An arginine on a loop of the target, a SprT-like domain-containing protein from Prevotella, lies against the sheet of a 93-residue minibinder, among aspartate, tyrosine and serine side chains. Elsewhere, the binder's first strand pairs with a target strand, and its helix meets a histidine-bearing loop and a leucine-rich helix. Every structure and binding effect described here is computed, and none is measured.

Target sequence: MTPPPDGQLRRWEIRVNLMEINKENLINLFRDCNVKYFDGKLPEPDIRVSHSRTRLGYFTCRFSRHGLSGIQALKVLSGQIHIPGKVRDQRIGITDYYLMTDDQVEDVMVHEMIHYSIAYTGLKDSAPHGIVFRGMMDAFNRKFGRHISVITQTKNWQPRAAQRPSSYLVLGLRMKNGTFFLSSVNPSYAADLERRLSSLRNVDAHWWVRTTDDYFRSFPRVRSLRGRLVSEAVFNSKMVCPNKNQ

Starting binder: KDVDIEETFADLYLQAIIEYDGYKAILDLDYYYNEDLKETVVDISIVYYDKNGDAVGLELETIKDLEYDEENFWGIFQKMMALTILTLKKMAQ

Folding the sequences together gives this model.
Amino acid sequence: MTPPPDGQLRRWEIRVNLMEINKENLINLFRDCNVKYFDGKLPEPDIRVSHSRTRLGYFTCRFSRHGLSGIQALKVLSGQIHIPGKVRDQRIGITDYYLMTDDQVEDVMVHEMIHYSIAYTGLKDSAPHGIVFRGMMDAFNRKFGRHISVITQTKNWQPRAAQRPSSYLVLGLRMKNGTFFLSSVNPSYAADLERRLSSLRNVDAHWWVRTTDDYFRSFPRVRSLRGRLVSEAVFNSKMVCPNKNQ
Amino acid sequence: KDVDIEETFADLYLQAIIEYDGYKAILDLDYYYNEDLKETVVDISIVYYDKNGDAVGLELETIKDLEYDEENFWGIFQKMMALTILTLKKMAQ
């Protein structure tokens, strides 16, 4: 039997190893990966299922430093002294948007757990995917035969199921210096942001638009005043061009 | 008198909430491919708040350099945090 049977290859490629993405499965995967890759040393973080089309996974945490003098703060920022921050609110999320094999989800989980490990142990890295990250990634890939990567190309990946249309609350800012910014706002924060905008002198005008335009699918849902630079033409098309039934 | 810093780290998004003498700033950096500009950019957003919690400053800047890497992104964040601290100290004077 020299050539592999076509049906066997298709069955192996299609139906085997797809992982159901839910909180329970992700927690179990985290625990297994923690033992396998990190000697069980990472505390269990807040595990979430996300729905992102643009990120397979994420790790977030907070660092807090209190009671610094102005001089201490500047020295910490310049790297002249090391004052460790306290790590808290650790979270790992993995998207359910794509069909992924067990192996693909494991690679995504371990990628985020490397970020977590660096933050948790207080290691200094040169960048988010710096020398420490890449060193750990390469070591795990060699030791366990994995394909953990910094960037995963998903252009050929299949969505898990038909998705309902997303709705976005968009804030448009026209600045007095002639620049234009768009942001997708978490609706719970819109009233607060509107109040804060009223006192800002370098904002020429602002608008709120509710839309289902898929242009905003990669925008974060912000809780603060932030935005992405756009051309005037794009700004006008997104802010002042309502759905026309022509 | 004292500087308090709360940093949020997520891949290509960095945030610092910095408090000094009742003043506050929220600094956000986003590193992403901007489909309109057809280039990778770093968006910088800073909101300043006075002692009453009212927003009194907003700075929006975009760095359009396609050769930026993640090391530059961290460097920009550190530089912007330092500038933000100095601005808060000036506001408090």

Each mutant is made from the current lead, initially the starting binder, and compared with it. Mutated positions always belong to the binder.

Changing D to P at position 11 and Q to M at position 15 likely leaves complex formation unaffected in the prediction. In its loop, P11 trades a hydrogen bond to target H115 for packing against H115 and P128, perhaps an even exchange. Position 15, on the second strand, loses only a glancing contact with target S224. Neither mutation is kept.

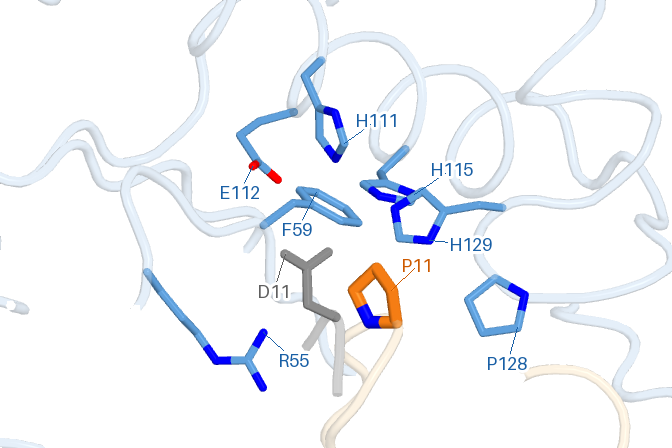
D to P at position 11 near target H115 and P128, with the old side chain gray, the new one orange and target residues blue. Only one of the repeated predictions is pictured each time, with dashes for its possible hydrogen bonds; the description keeps to bonds found in a majority of the models.

After D to E at position 30 and E to K at position 67, predicted affinity is roughly maintained. On the third strand, the longer E30 preserves the salt bridge to target R226, the loop arginine, and also reaches R228 and P220. Loop position 67 has no lasting target contact either way. The added contacts bring no evident gain, and the lead stands.

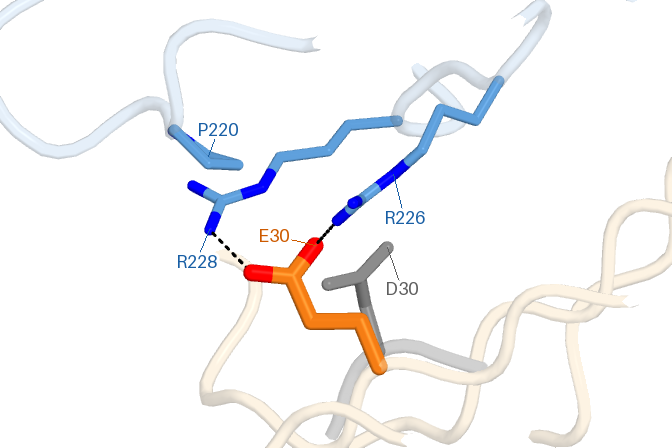
D to E at position 30, with target P220, R226 and R228.

Taken together, E to N at position 70 and L to A at position 86, both in the helix, appear to disfavor predicted binding strongly. E70 packs against target P128 and H129 and hydrogen-bonds to the latter's backbone and side chain, whereas L86 only grazes target L74. Shorter, uncharged asparagine may fail to hold that loop, but the mutant cannot be placed reliably and the mutations are not separated. It is dropped.

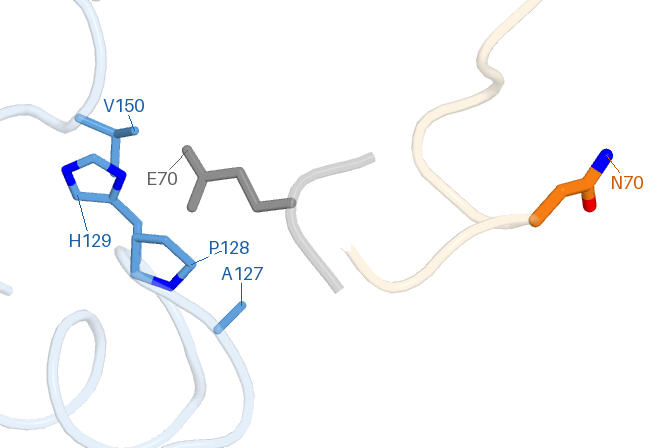
E to N at position 70, overlaid on the lead's pose, with target A127, P128 and H129.

Y to F at position 32 seems to leave modelled affinity intact. Either ring on the third strand lies against target R228, so the hydroxyl looks dispensable. Binder L37 loses its contact with target L229, and the lead is unchanged.

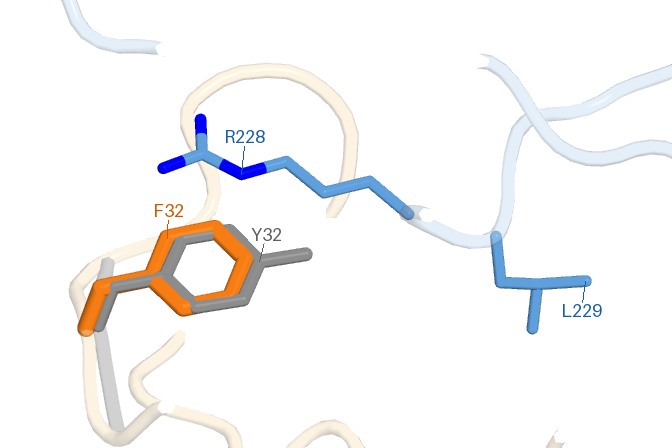
Y to F at position 32, with target R228 and L229.

Predicted binding after Y to K at position 49 is reduced. The fourth-strand tyrosine packs against target R196 and hydrogen-bonds to it. Lysine gives up both and puts a positive charge beside the arginine, which plausibly outweighs new packing by binder F9 elsewhere. Tyrosine stays.

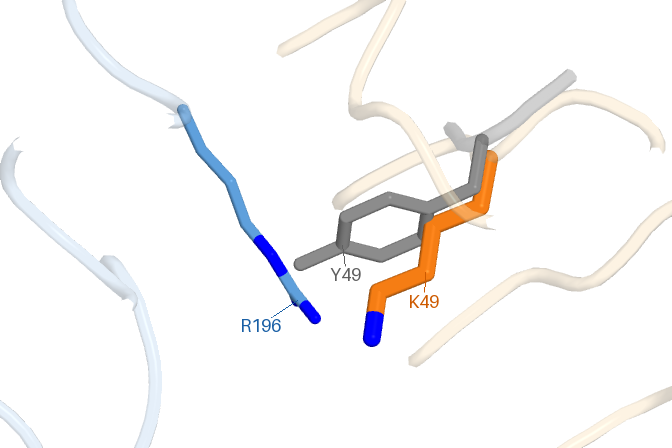
Y to K at position 49, with target R196.

Combining L to I at position 12 with Q to F at position 15 likely disfavors formation of the modelled complex. The original loop and strand residues merely brush target R55 and S224, respectively, and the mutant has no dependable pose, so the contacts do not explain the loss. Both mutations are discarded.

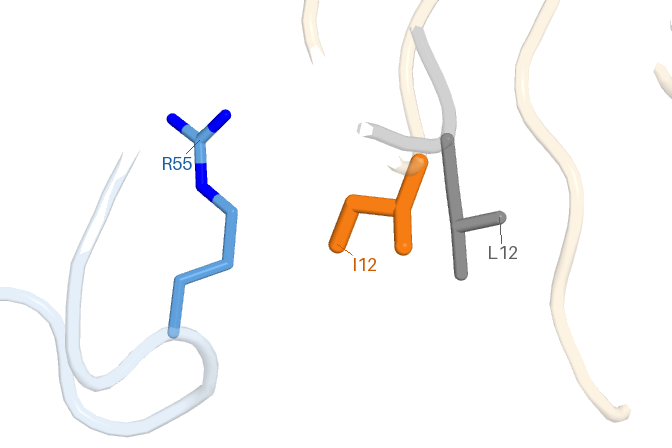
L to I at position 12, with target R55.

With I to E at position 5, computed affinity decreases. I5 pairs its first-strand backbone with target R65, while the mutant's placement is uncertain. Glutamate has the same backbone groups, but it is less inclined to form strands and may sit poorly near the nonpolar target L68 and A73. Isoleucine stays.

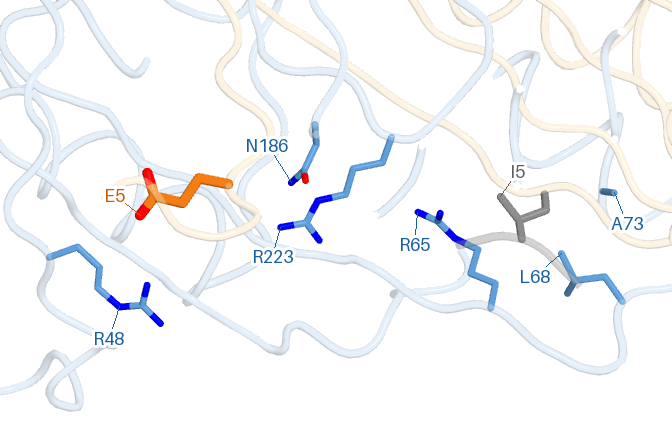
I to E at position 5, overlaid on the lead's pose, with target R65, L68 and A73.

Taken on its own, I to V at position 85 appears binding-neutral in the model. The smaller helix residue still rests on target L74, and binder I5, A82 and L86 gain packing against target L74 or L77. Either branched side chain seems adequate, and the lead stands.

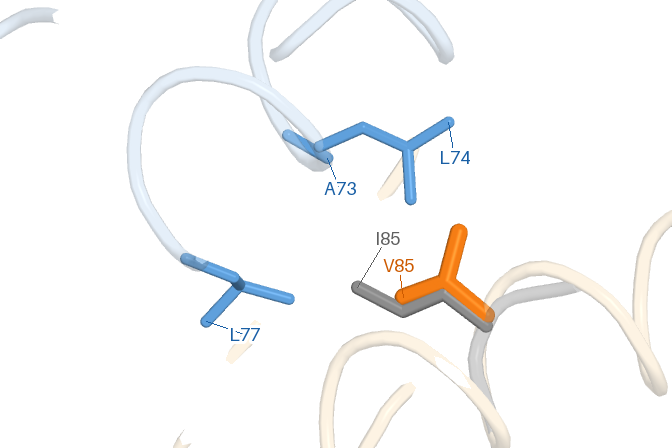
I to V at position 85, with target A73, L74 and L77.

E to K at position 71 with L to E at position 86 seems to enhance predicted affinity. Helix position 71 loses its contact with target A127, while E86 packs against target G70 and hydrogen-bonds to its backbone. G70 lies at the start of a helix, where exposed backbone amides suit a carboxylate. The pose also shifts, and the first strand slides into a new register, with binder V3 pairing with target R65 instead of L68. Neither mutation can be credited alone, and this mutant becomes the current lead.

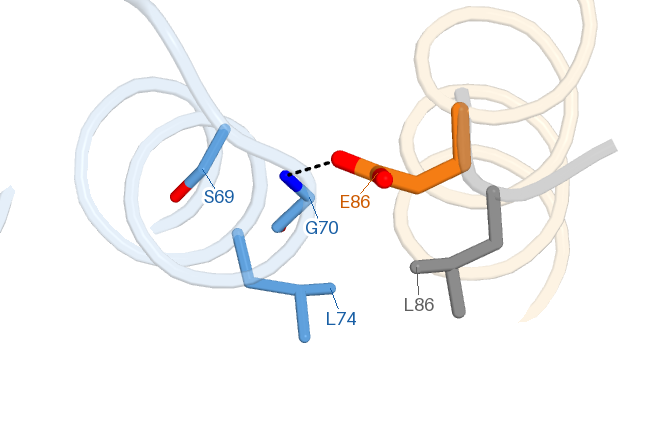
L to E at position 86, with target S69, G70 and L74.

D to E at position 54 with A to V at position 55 likely disfavors complex formation, by a large predicted margin. In this loop, E54 gains a salt bridge to target R195, and V55 keeps alanine's contacts with target R196, S199 and L200. These local contacts do not explain the loss, although the pose moves and the first strand returns to its starting register. The mutant is dropped.

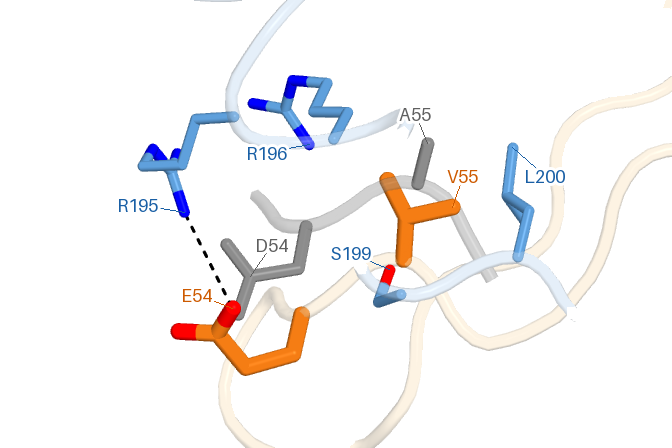
D to E at position 54 and A to V at position 55, with target R195, R196, S199 and L200.

Following D to E at position 30 and M to F at position 80, computed affinity decreases sharply. D30, which bridges to target R55 in the current lead, gives way to a glutamate bridging to R226 and R228. Helix position 80 has no persistent target contact before or after, and the first strand again slips back. E30 is tolerated in the earlier mutant, so F80 may disturb the binder's own packing, but the lead also differs and the cause remains open. Neither mutation is kept.

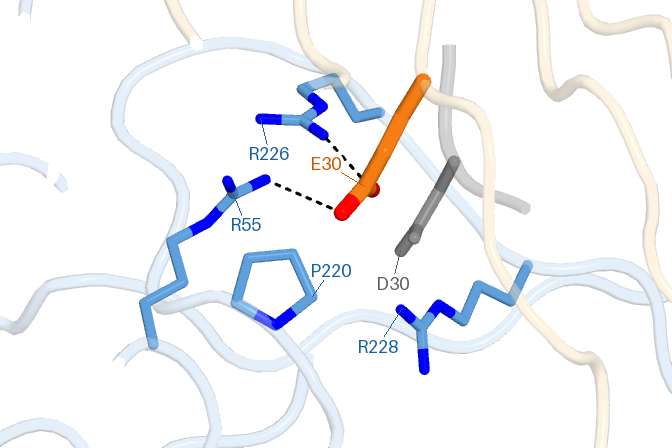
D to E at position 30, with target R55, R226 and R228.

Taken together, E to R at position 7 and G to M at position 57 appear to disfavor modelled binding strongly. E7 pairs its backbone with target C61 and packs against F63, whereas R7 holds no stable contact in a shifted pose. M57, on the fifth strand, only skims target L200 to N202. Disrupted strand pairing may be responsible, though either mutation could cause it. The lead stands.

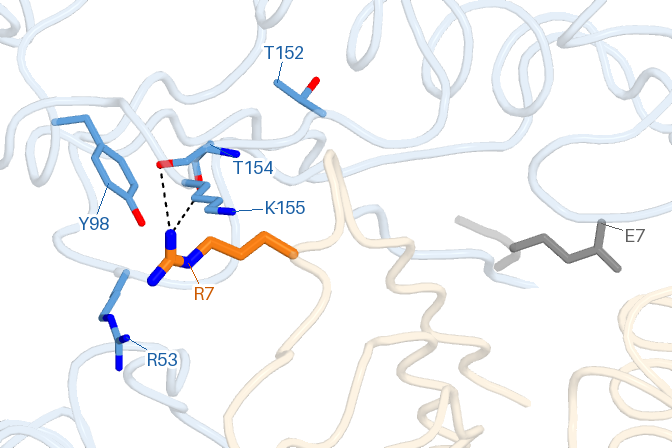
E to R at position 7, with the old binder overlaid on the new pose, near target R53, Y98 and T152.

E to D at position 70 seems to diminish predicted affinity. Aspartate retains packing on target A127 and P128 and the hydrogen bond to the H129 backbone, but loses the H129 side chain and the lead's salt bridge to target R134. The pose shifts and the strand register reverts. Since the charge is conserved, reach probably matters, which also fits the asparagine mutant. Glutamate stays.

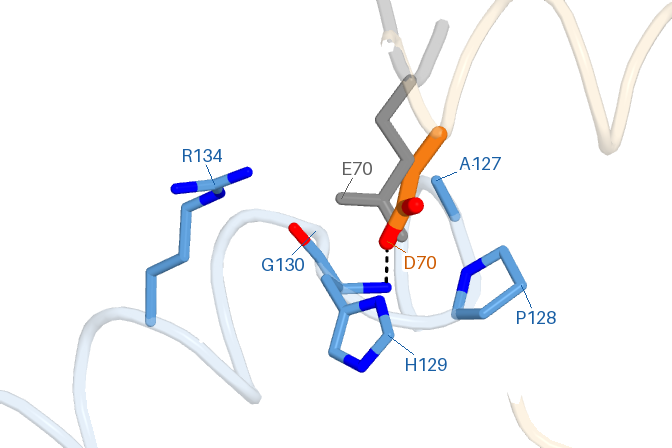
E to D at position 70, with target P128, H129 and R134.

Computed binding after K to L at position 79 is reduced. This helix lysine makes only slight contact with target L74, and leucine makes nothing lasting. The pose moves and the first strand slips back, but the local contacts offer no reason why. Lysine stays.

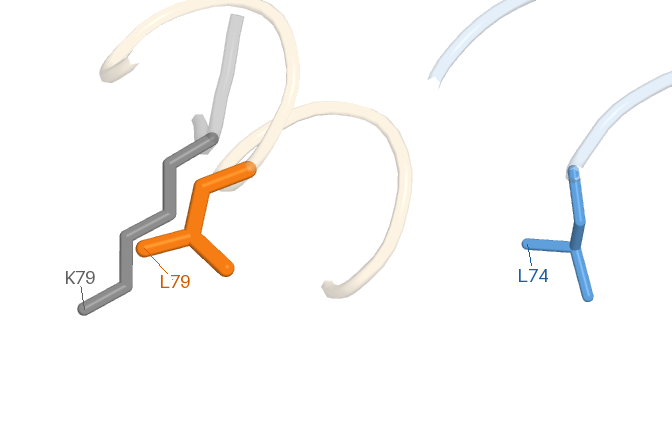
K to L at position 79, with target L74.

E to L at position 7 likely favors complex formation, and the predicted gain is large. Leucine keeps the backbone pairing with target C61 and the packing against F63, and binder F9 now packs against target F59. The probable advantage is a nonpolar side chain against an aromatic ring, where a charge is costly to bury. That also fits the result with arginine. This mutant becomes the current lead.

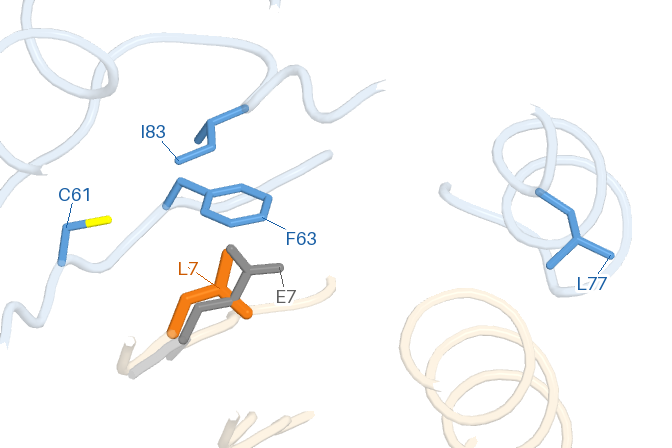
E to L at position 7, with target C61, F63 and L77.

With K to D at position 1 and V to L at position 47, modelled affinity is about maintained. The terminal residue loses its backbone hydrogen bond to target G67, while L47, on the fourth strand, reaches target L200 as well as L225. Binder S45 gains a hydrogen bond, but E6 and Y13 lose polar contacts with target R62 and R226, respectively. Gains and losses may cancel, and neither mutation is kept.

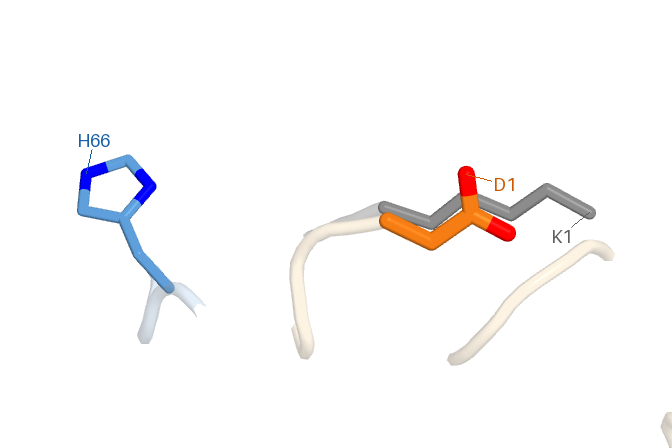
K to D at position 1, with target H66.

The best design overall carries E to L at position 7, E to K at position 71 and L to E at position 86. It is predicted to bind far better than the starting binder, with a confidently modelled interface.

Final binder: KDVDIELTFADLYLQAIIEYDGYKAILDLDYYYNEDLKETVVDISIVYYDKNGDAVGLELETIKDLEYDEKNFWGIFQKMMALTIETLKKMAQ

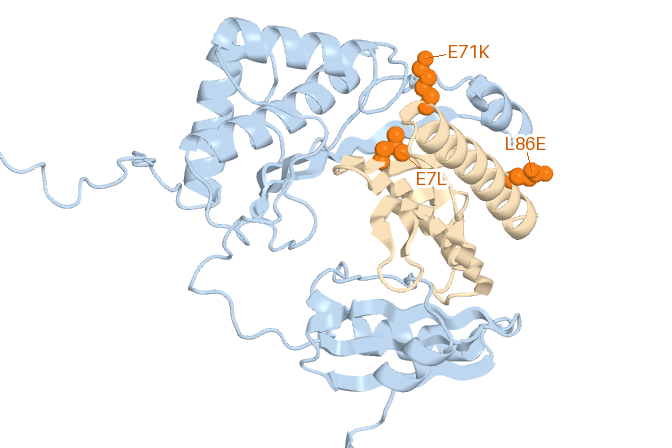
The final complex, with the target pale blue, the binder pale orange and the mutated side chains as orange spheres.

For this target, the predictions favor a binder strand paired along target F59 to R65, with nonpolar I5, L7 and F9 against target F63 and F59. They favor a full-length glutamate at binder position 70 for the H129 loop, and tyrosine at position 49 against target R196. Glutamate at position 86 suits the target's G70 backbone, though its benefit is seen only together with K71.

Target R226 is met by binder Y13, D28 and D30, while binder V47, L58 and L60 cover the nonpolar patch around target L200, L225 and F181. Positions 32 and 85 tolerate conservative aromatic and branched replacements, respectively. The predictions argue against charge at positions 5 and 7, a shorter side chain at 70, lysine beside target R196 and leucine at 79. An added salt bridge is no guarantee of better predicted binding, especially when the first strand falls out of its favored register.